Researcher: The target is alpha-toxin Cn12 from Centruroides noxius: RDGYPLASNGCKFGCSGLGENNPTCNHVCEKKAGSDYGYCYAWTCYCEHVAEGTVLWGDSGTGPCRS

The starting antibody Fv, with heavy (HC) and light (LC) chains each numbered sequentially, is: VH: EVQLVESGGGLVQPGGSLRLSCAASGFTFSDYNMNWVRQAPGKGLEWVGEIKSKPRGSTTHYAESVKGRFTISRDDSKNSLYLQMNSLKTEDTAVYYCARTERELTPRGYYYYYFDPWGQGTTVTVSS VL: DIVMTQTPLSLSVTPGQPASISCKSSQSLVYGDLPADLNWVLQKPGQSPQRLIYEGSKRFSGVPDRFSGSGSGTDFTLKISRVEAEDVGVYYCMQTRYLPTFGQGTKLEIK

This is the structural model for those sequences.
Amino acid sequence: RDGYPLASNGCKFGCSGLGENNPTCNHVCEKKAGSDYGYCYAWTCYCEHVAEGTVLWGDSGTGPCRS
Amino acid sequence: EVQLVESGGGLVQPGGSLRLSCAASGFTFSDYNMNWVRQAPGKGLEWVGEIKSKPRGSTTHYAESVKGRFTISRDDSKNSLYLQMNSLKTEDTAVYYCARTERELTPRGYYYYYFDPWGQGTTVTVSS
Amino acid sequence: DIVMTQTPLSLSVTPGQPASISCKSSQSLVYGDLPADLNWVLQKPGQSPQRLIYEGSKRFSGVPDRFSGSGSGTDFTLKISRVEAEDVGVYYCMQTRYLPTFGQGTKLEIK
């Protein structure tokens, strides 16, 4: 799966900078999604090849963003 | 038992080449990122580079000090990791360790990454 | 590359006394609410390195509770509340926020 990982407050991880191969989003994707590739899309980190069982934005049972 | 065993170390002259091997056992080798780390005599640890797992395309990354001279490869059918060292310098003299990148998911929902296990090391001496 | 600077580089401690090792990174190892990407590693004499601390402060299983890690951002500290003879070796901080880099190491000896 691909998608947006969520912080502990239910919000997507913010980012800045252009597009693909974003080091910050790669790191976010490693730590939250067990993925080694991510990029900044619409000011939030998007991860590819997310580890099985990882919760992503839009999955059922996720609460609203509380920030 | 999870084990990593390095081999191929030896004495080589500056400008020479050497190929190190790391034999893996006790785990599904192709599922793990692998690393080379070296330690010069009387010095600290220096990360040399990594090769990603087969599902991650086996892509490589290198420390600046070895980029362009060293090449990491893997043969998943032989459970083996390799380090090809070219254009060797006296500064490359070190014990070379292979190490597996392990990860665990914490109860807080974060992955943390660490090296486990490490091999016993193989010694490379670059001297005229 | 992220530079990791350890102080002191050598430490001689009377058994039972505390020890403290500082590690500074050239860039923050914390992003957002993610845990710090700082590990502590011990290399005992004649041995391969072994894991001690992850996320700047969390002990790996089997690590005695006299070891504690603290810090955030760029400044991290490893403390040993009461040094024992088995603690002899070289302690490294290692960051994994980017391509891994180690500190220079701190050699711990018993007086």
């Amino acid at each position: 799966r691909d998608g947006y990982p969520l912080a502990s407050n239910g919000c997507k991880f913010g980012c800045s900078g252009l597009g693909e191969n974003n080091p910050t989003c790669n790191h976010v994707c490693e730590k939250k999604a067990g993925s080694d590739y991510g990029y900044c899309y619409a000011w939030t980190c998007y991860c590819e090849h997310v580890a099985e069982g990882t919760v992503l934005w839009g999955d059922s049972g996720t609460g609203p963003c509380r920030s | 038992e999870v084990q990593l065993v390095e081999s191929g170390g030896g004495l080589v002259q500056p400008g020479g080449s050497l190929r190190l091997s790391c034999a893996a056992s006790g785990f599904t080798f192709s599922d793990y990122n692998m690393n080379w780390v070296r330690q010069a005599p009387g010095k600290g640890l220096e990360w040399v580079g990594e090769i990603k797992s087969k599902p991650r395309g086996s892509t490589t990354h290198y420390a600046e000090s070895v980029k362009g001279r060293f090449t990491i490869s893997r043969d998943d059918s032989k459970n083996s990791l390799y380090l090809q060292m070219n254009s060797l310098k006296t500064e490359d003299t070190a014990v070379y360790y292979c190490a597996r990148t392990e990860r665990e998911l914490t109860p807080r929902g974060y992955y943390y990454y660490y090296f486990d296990p490490w091999g016993q090391g193989t010694t490379v001496t670059v001297s005229s | 590359d992220i530079v990791m600077t350890q102080t002191p580089l050598s430490l001689s401690v009377t058994p039972g006394q505390p020890a403290s090792i500082s590690c500074k990174s050239s860039q923050s190892l914390v992003y957002g609410d993610l845990p710090a990407d700082l590990n502590w590693v011990l290399q005992k004499p004649g041995q391969s390195p072994q894991r001690l601390i992850y996320e700047g402060s969390k002990r790996f299983s089997g690590v005695p509770d006299r070891f504690s890690g603290s810090g955030s951002g760029t400044d991290f500290t490893l403390k040993i509340s009461r040094v024992e003879a088995e603690d002899v070796g070289v302690y490294y901080c290692m960051q994994t926020r980017y391509l891994p880099t180690f500190g220079q190491g701190t050699k711990l000896e018993i007086k």

Modeller: All structures and binding outcomes here come from computed predictions, not measurements.

Researcher: How would the first step, HC T101->I with LC L34->M, change the interaction?

Modeller: It is predicted to strengthen it. The flexible methionine keeps leucine's contacts with target F13, V28 and K31 but leaves K32, while HC K52 gains a salt bridge to target E30. HC 101 makes no lasting contact either way. Neither change can be credited alone; both enter the template, our running best.

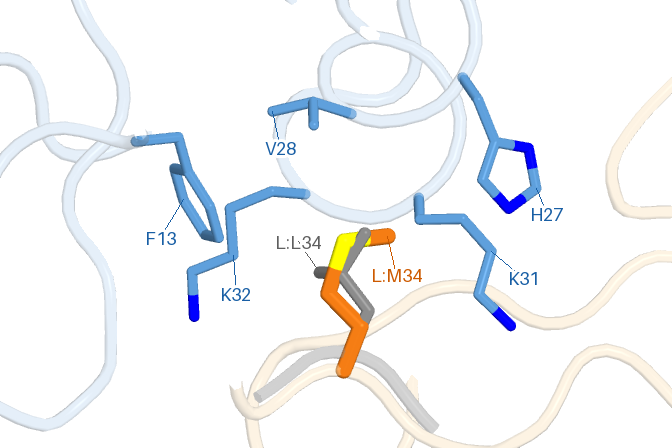
LC L34->M beside target F13, V28 and K31, with the old side chain gray, the new orange and target residues blue. Each close-up shows one of several predicted models, with close polar atoms joined by dashes; only those that persist from model to model count as bonds in the text.

Researcher: Is binding gained or reduced with HC G109->W and Y111->F?

Modeller: Greatly reduced, in the prediction. In the template, these positions hydrogen-bond through their backbones to target K32 and K31. Tryptophan may crowd that close approach, but the variant cannot be placed reliably.

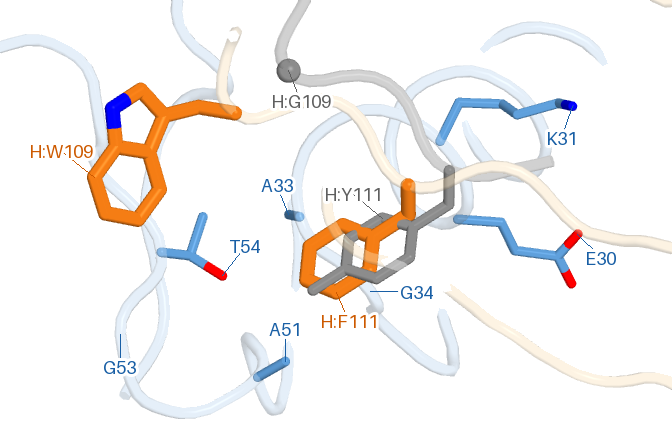
HC G109->W and Y111->F near target E30, K31 and G34.

Researcher: Do HC R103->T, Y110->D and Y111->K compromise binding?

Modeller: Yes, predicted binding falls sharply. The arginine bonds to target G34's backbone, and the tyrosines together cover target F13, K31, K32 and G34. Charged replacements may suit that surface poorly, though their arrangement is uncertain.

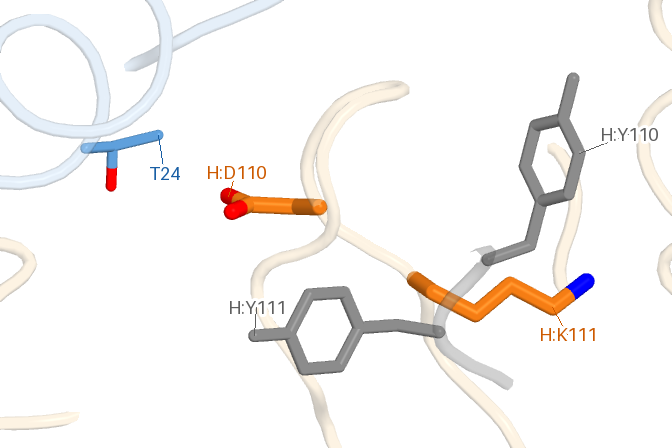
HC Y110->D and Y111->K with target T24, the old binder overlaid on the new pose.

Researcher: Is HC R103->P with LC G56->A a gain or a loss?

Modeller: A large predicted loss. Proline gives up the hydrogen bond to target G34, and HC G109 loses its bond to target K32, suggesting a distorted loop. LC 56 has no stable contact before or after.

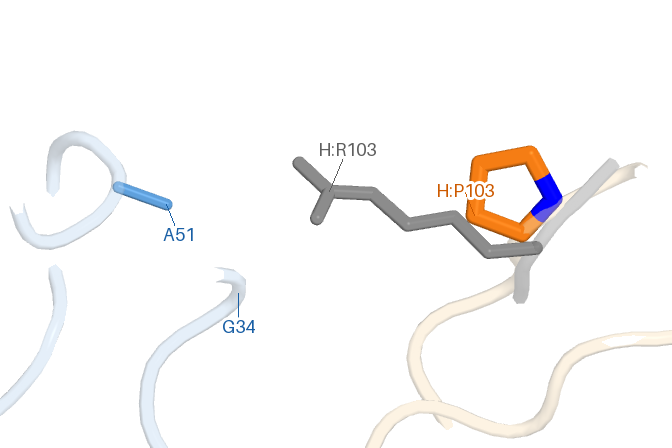
HC R103->P near target G34 and A51.

Researcher: Would LC Y31->Q, P35->D and R97->L raise or lower binding?

Modeller: Lower it, by the prediction. Glutamine trades tyrosine's bond to target G14's backbone for one to T24's, leucine loses arginine's bond to T24, and LC 35 still only grazes target K31. LC M34 also leaves target F13 and V28, so looser packing may contribute.

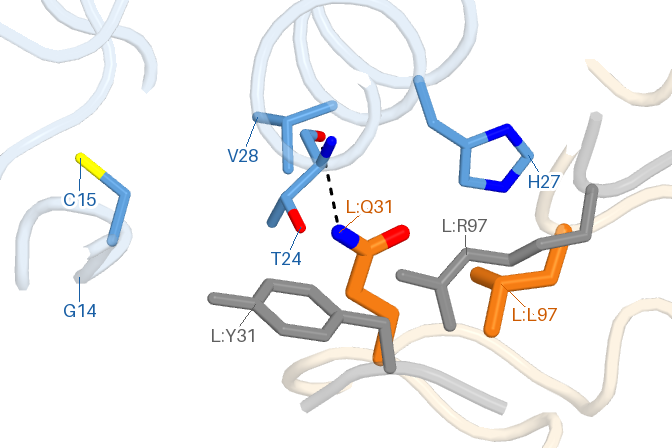
LC Y31->Q and R97->L near target G14, T24 and H27.

Researcher: How would HC Y110->K with LC D33->E change the interaction?

Modeller: It is expected to weaken it greatly. The template's tyrosine rests against target F13, K31 and K32, and its aspartate hydrogen-bonds to target S8. Lysine could repel those lysines and glutamate could overreach, but no dependable structure confirms either.

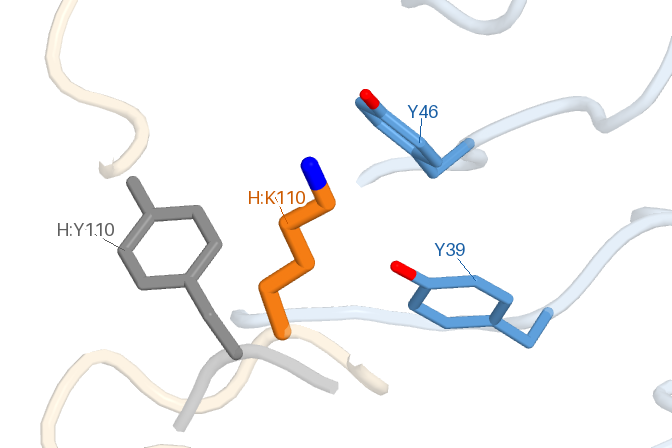
HC Y110->K with target Y39 and Y46, the old binder overlaid on the new pose.

Researcher: Is binding gained or reduced with LC Y31->A and Y98->M?

Modeller: Predicted binding is much reduced. The original rings cover target P23, T24 and V28. Losing that cover plausibly hurts, although the new contacts are unclear.

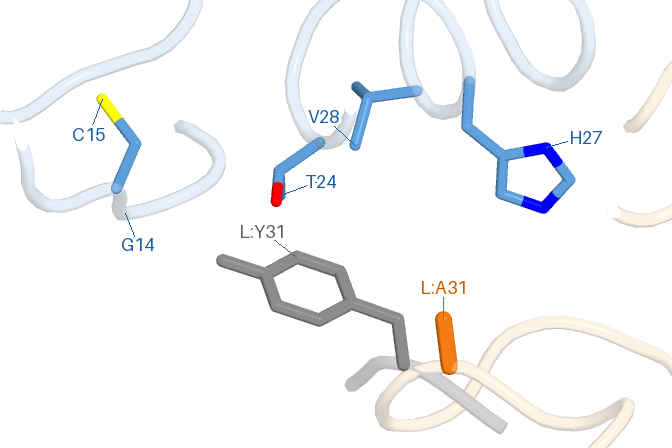
LC Y31->A near target G14, T24 and V28.

Researcher: Do HC P107->S, LC G32->Y and LC K58->N compromise binding?

Modeller: No, they bring a predicted improvement. Where glycine makes no lasting contact, tyrosine lies against target F13 and G14 and bonds to G14's backbone. The other two positions stay off the target, so the ring is the likeliest cause, though not isolated. All three join the template.

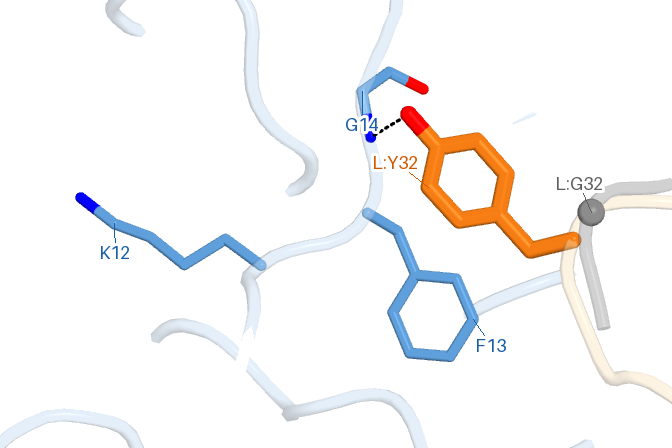
LC G32->Y beside target K12, F13 and G14.

Researcher: Is LC Y31->S a gain or a loss?

Modeller: A loss, as modelled. Tyrosine bonds to target G14's backbone and covers T24 and V28; serine merely brushes H27. A hydroxyl apparently needs the ring's reach and bulk here.

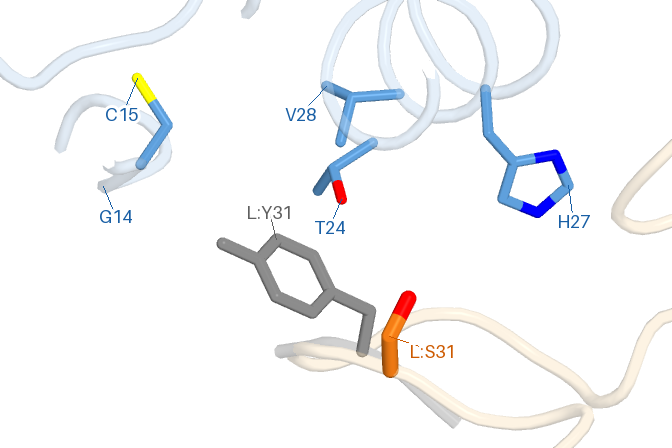
LC Y31->S near target G14, T24, H27 and V28.

Researcher: Would LC D33->N raise or lower binding?

Modeller: It is expected to lower it steeply. Aspartate nestles against target A7 and S8, bonding to S8's backbone and side chain. Asparagine is similar in size yet keeps none of this, suggesting the site needs the carboxylate's hydrogen-bond acceptors.

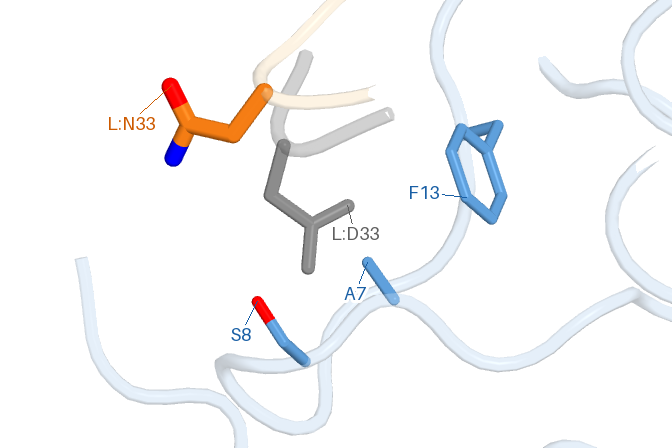
LC D33->N near target A7, S8 and F13.

Researcher: How would LC M34->Y change the interaction?

Modeller: It would weaken it severely, according to the prediction. Methionine fits among target F13, V28 and K31. A rigid ring may be too bulky there, though the variant's placement is unreliable.

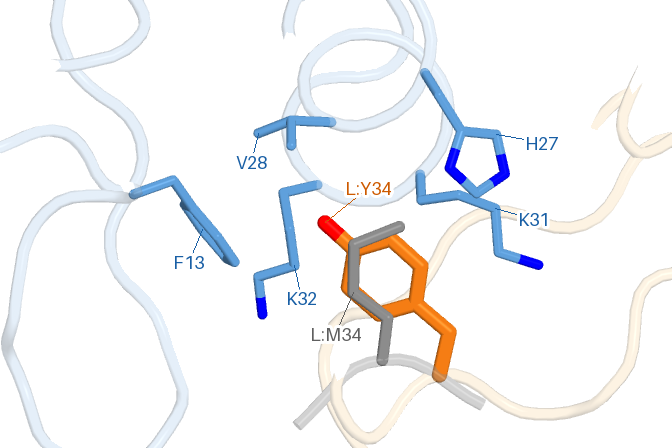
LC M34->Y among target F13, V28 and K31.

Researcher: Is binding gained or reduced with HC R103->Y, HC G109->E and LC M34->L?

Modeller: Computed binding is heavily reduced. The HC changes alter residues bonded to target G34 and K32, while leucine returns beside target F13. Without a trustworthy structure, contacts cannot apportion the damage.

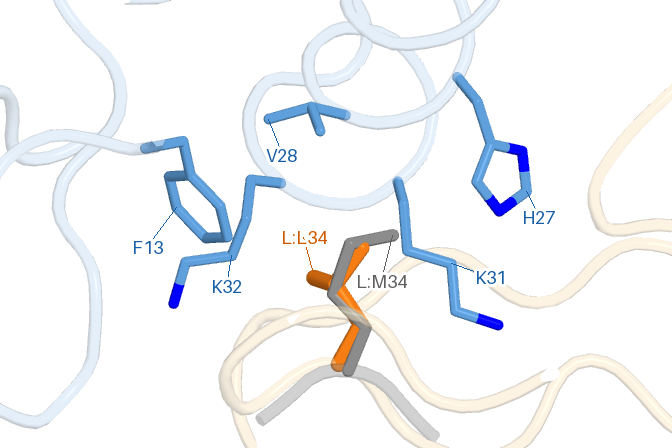
LC M34->L near target F13, V28 and K32.

Researcher: Does HC R56->D compromise binding?

Modeller: Yes, badly, in the prediction. Arginine forms a salt bridge with target D36 and bonds to the backbones of G34 and H49. Aspartate loses these bonds and puts a negative charge beside D36, probably repelling it.

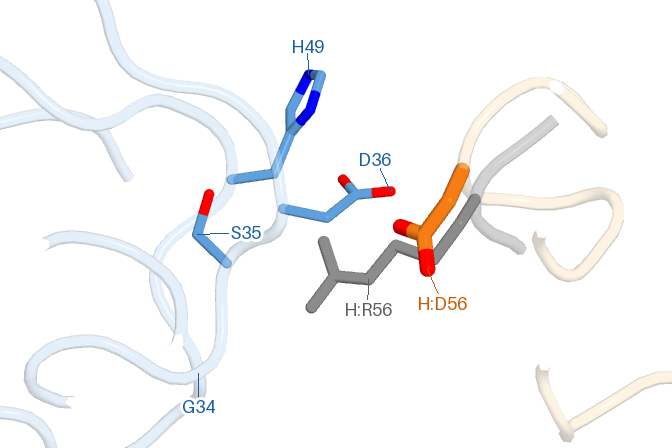
HC R56->D near target G34, D36 and H49.

Researcher: Is LC D33->H with R97->L a gain or a loss?

Modeller: A predicted loss. Histidine abandons target A7 and S8, while leucine sits more firmly against target H27 than arginine does. As with asparagine, losing the S8 bonds seems costly.

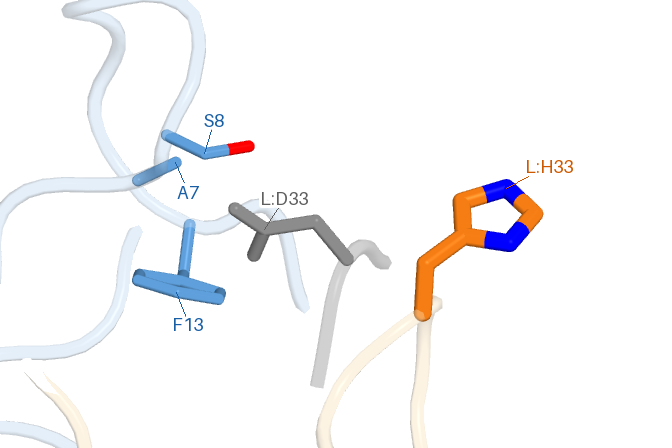
LC D33->H near target A7, S8 and F13.

Researcher: Would LC T96->D raise or lower binding?

Modeller: It is predicted to raise it. The backbone bond to target H27 remains, and aspartate adds a salt bridge to target K31, which gives up its bridge to LC E55. The new partner may be better placed. This change enters the template.

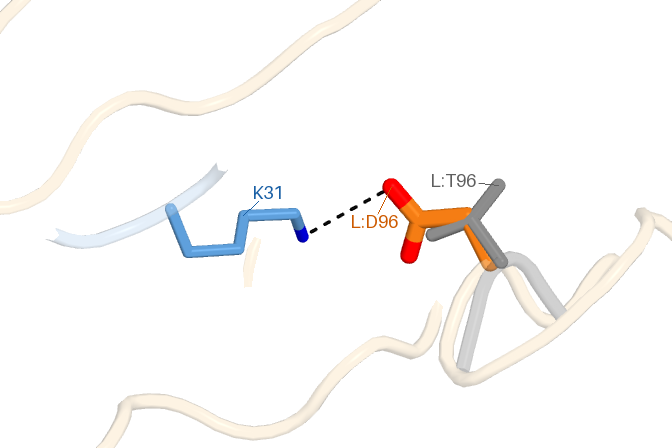
LC T96->D beside target K31.

Researcher: How would LC Y32->K with M34->L change the interaction?

Modeller: It would greatly weaken modelled binding. Lysine loses tyrosine's hold on target F13 and G14, and leucine exchanges contact with target H27 for K32. HC Y110 also leaves target F13, so uncovering that ring may contribute.

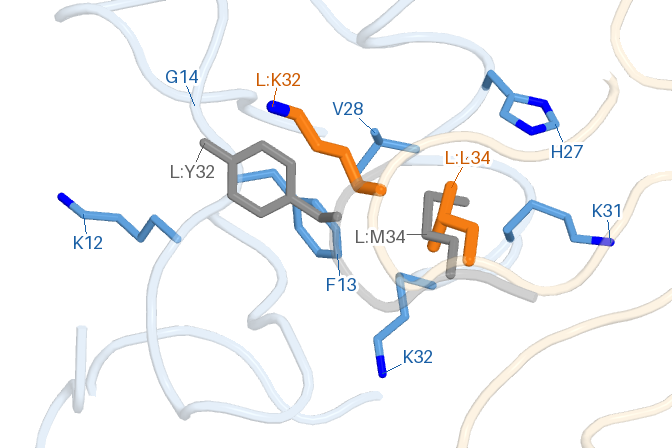
LC Y32->K and M34->L near target F13, G14, H27 and K32.

Researcher: Which design comes out best?

Modeller: The one carrying HC T101->I and P107->S with LC G32->Y, L34->M, K58->N and T96->D. Its predicted binding is far better than the start's, with moderate confidence in the interface: VH: EVQLVESGGGLVQPGGSLRLSCAASGFTFSDYNMNWVRQAPGKGLEWVGEIKSKPRGSTTHYAESVKGRFTISRDDSKNSLYLQMNSLKTEDTAVYYCARIERELTSRGYYYYYFDPWGQGTTVTVSS VL: DIVMTQTPLSLSVTPGQPASISCKSSQSLVYYDMPADLNWVLQKPGQSPQRLIYEGSNRFSGVPDRFSGSGSGTDFTLKISRVEAEDVGVYYCMQDRYLPTFGQGTKLEIK

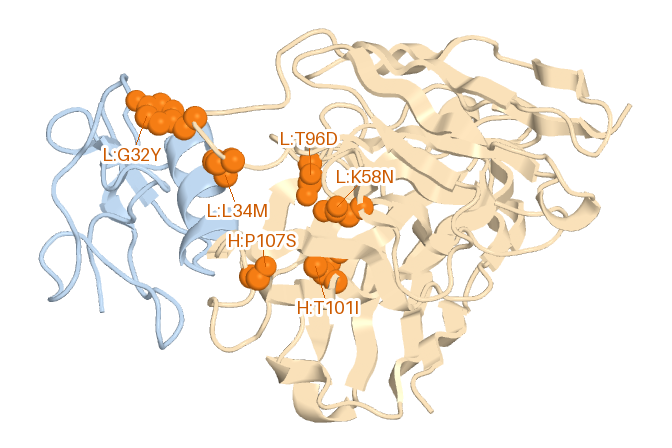
The final complex, with the target pale blue, the binder pale orange and side chains that differ from the start as orange spheres.

Researcher: What does this target want from a binder?

Modeller: The predictions favor tyrosines at LC 31 and 32, reaching target G14's backbone and covering F13, T24 and V28, with a flexible methionine at LC 34. They favor aspartate at LC 33 for target S8, and at LC 37 and 96 for target K31. Positive HC K52 and R56 complement target E30 and D36. HC R103, G109, Y110, Y111 and Y113 hold the target's E30 to G34 stretch through backbone hydrogen bonds and aromatic packing, though their individual worth is unresolved.

They disfavor shrinking LC 31, replacing the carboxylate at LC 33, tyrosine at LC 34, negative charge at HC 56, and combinations that disturb HC 103 or 109 to 111.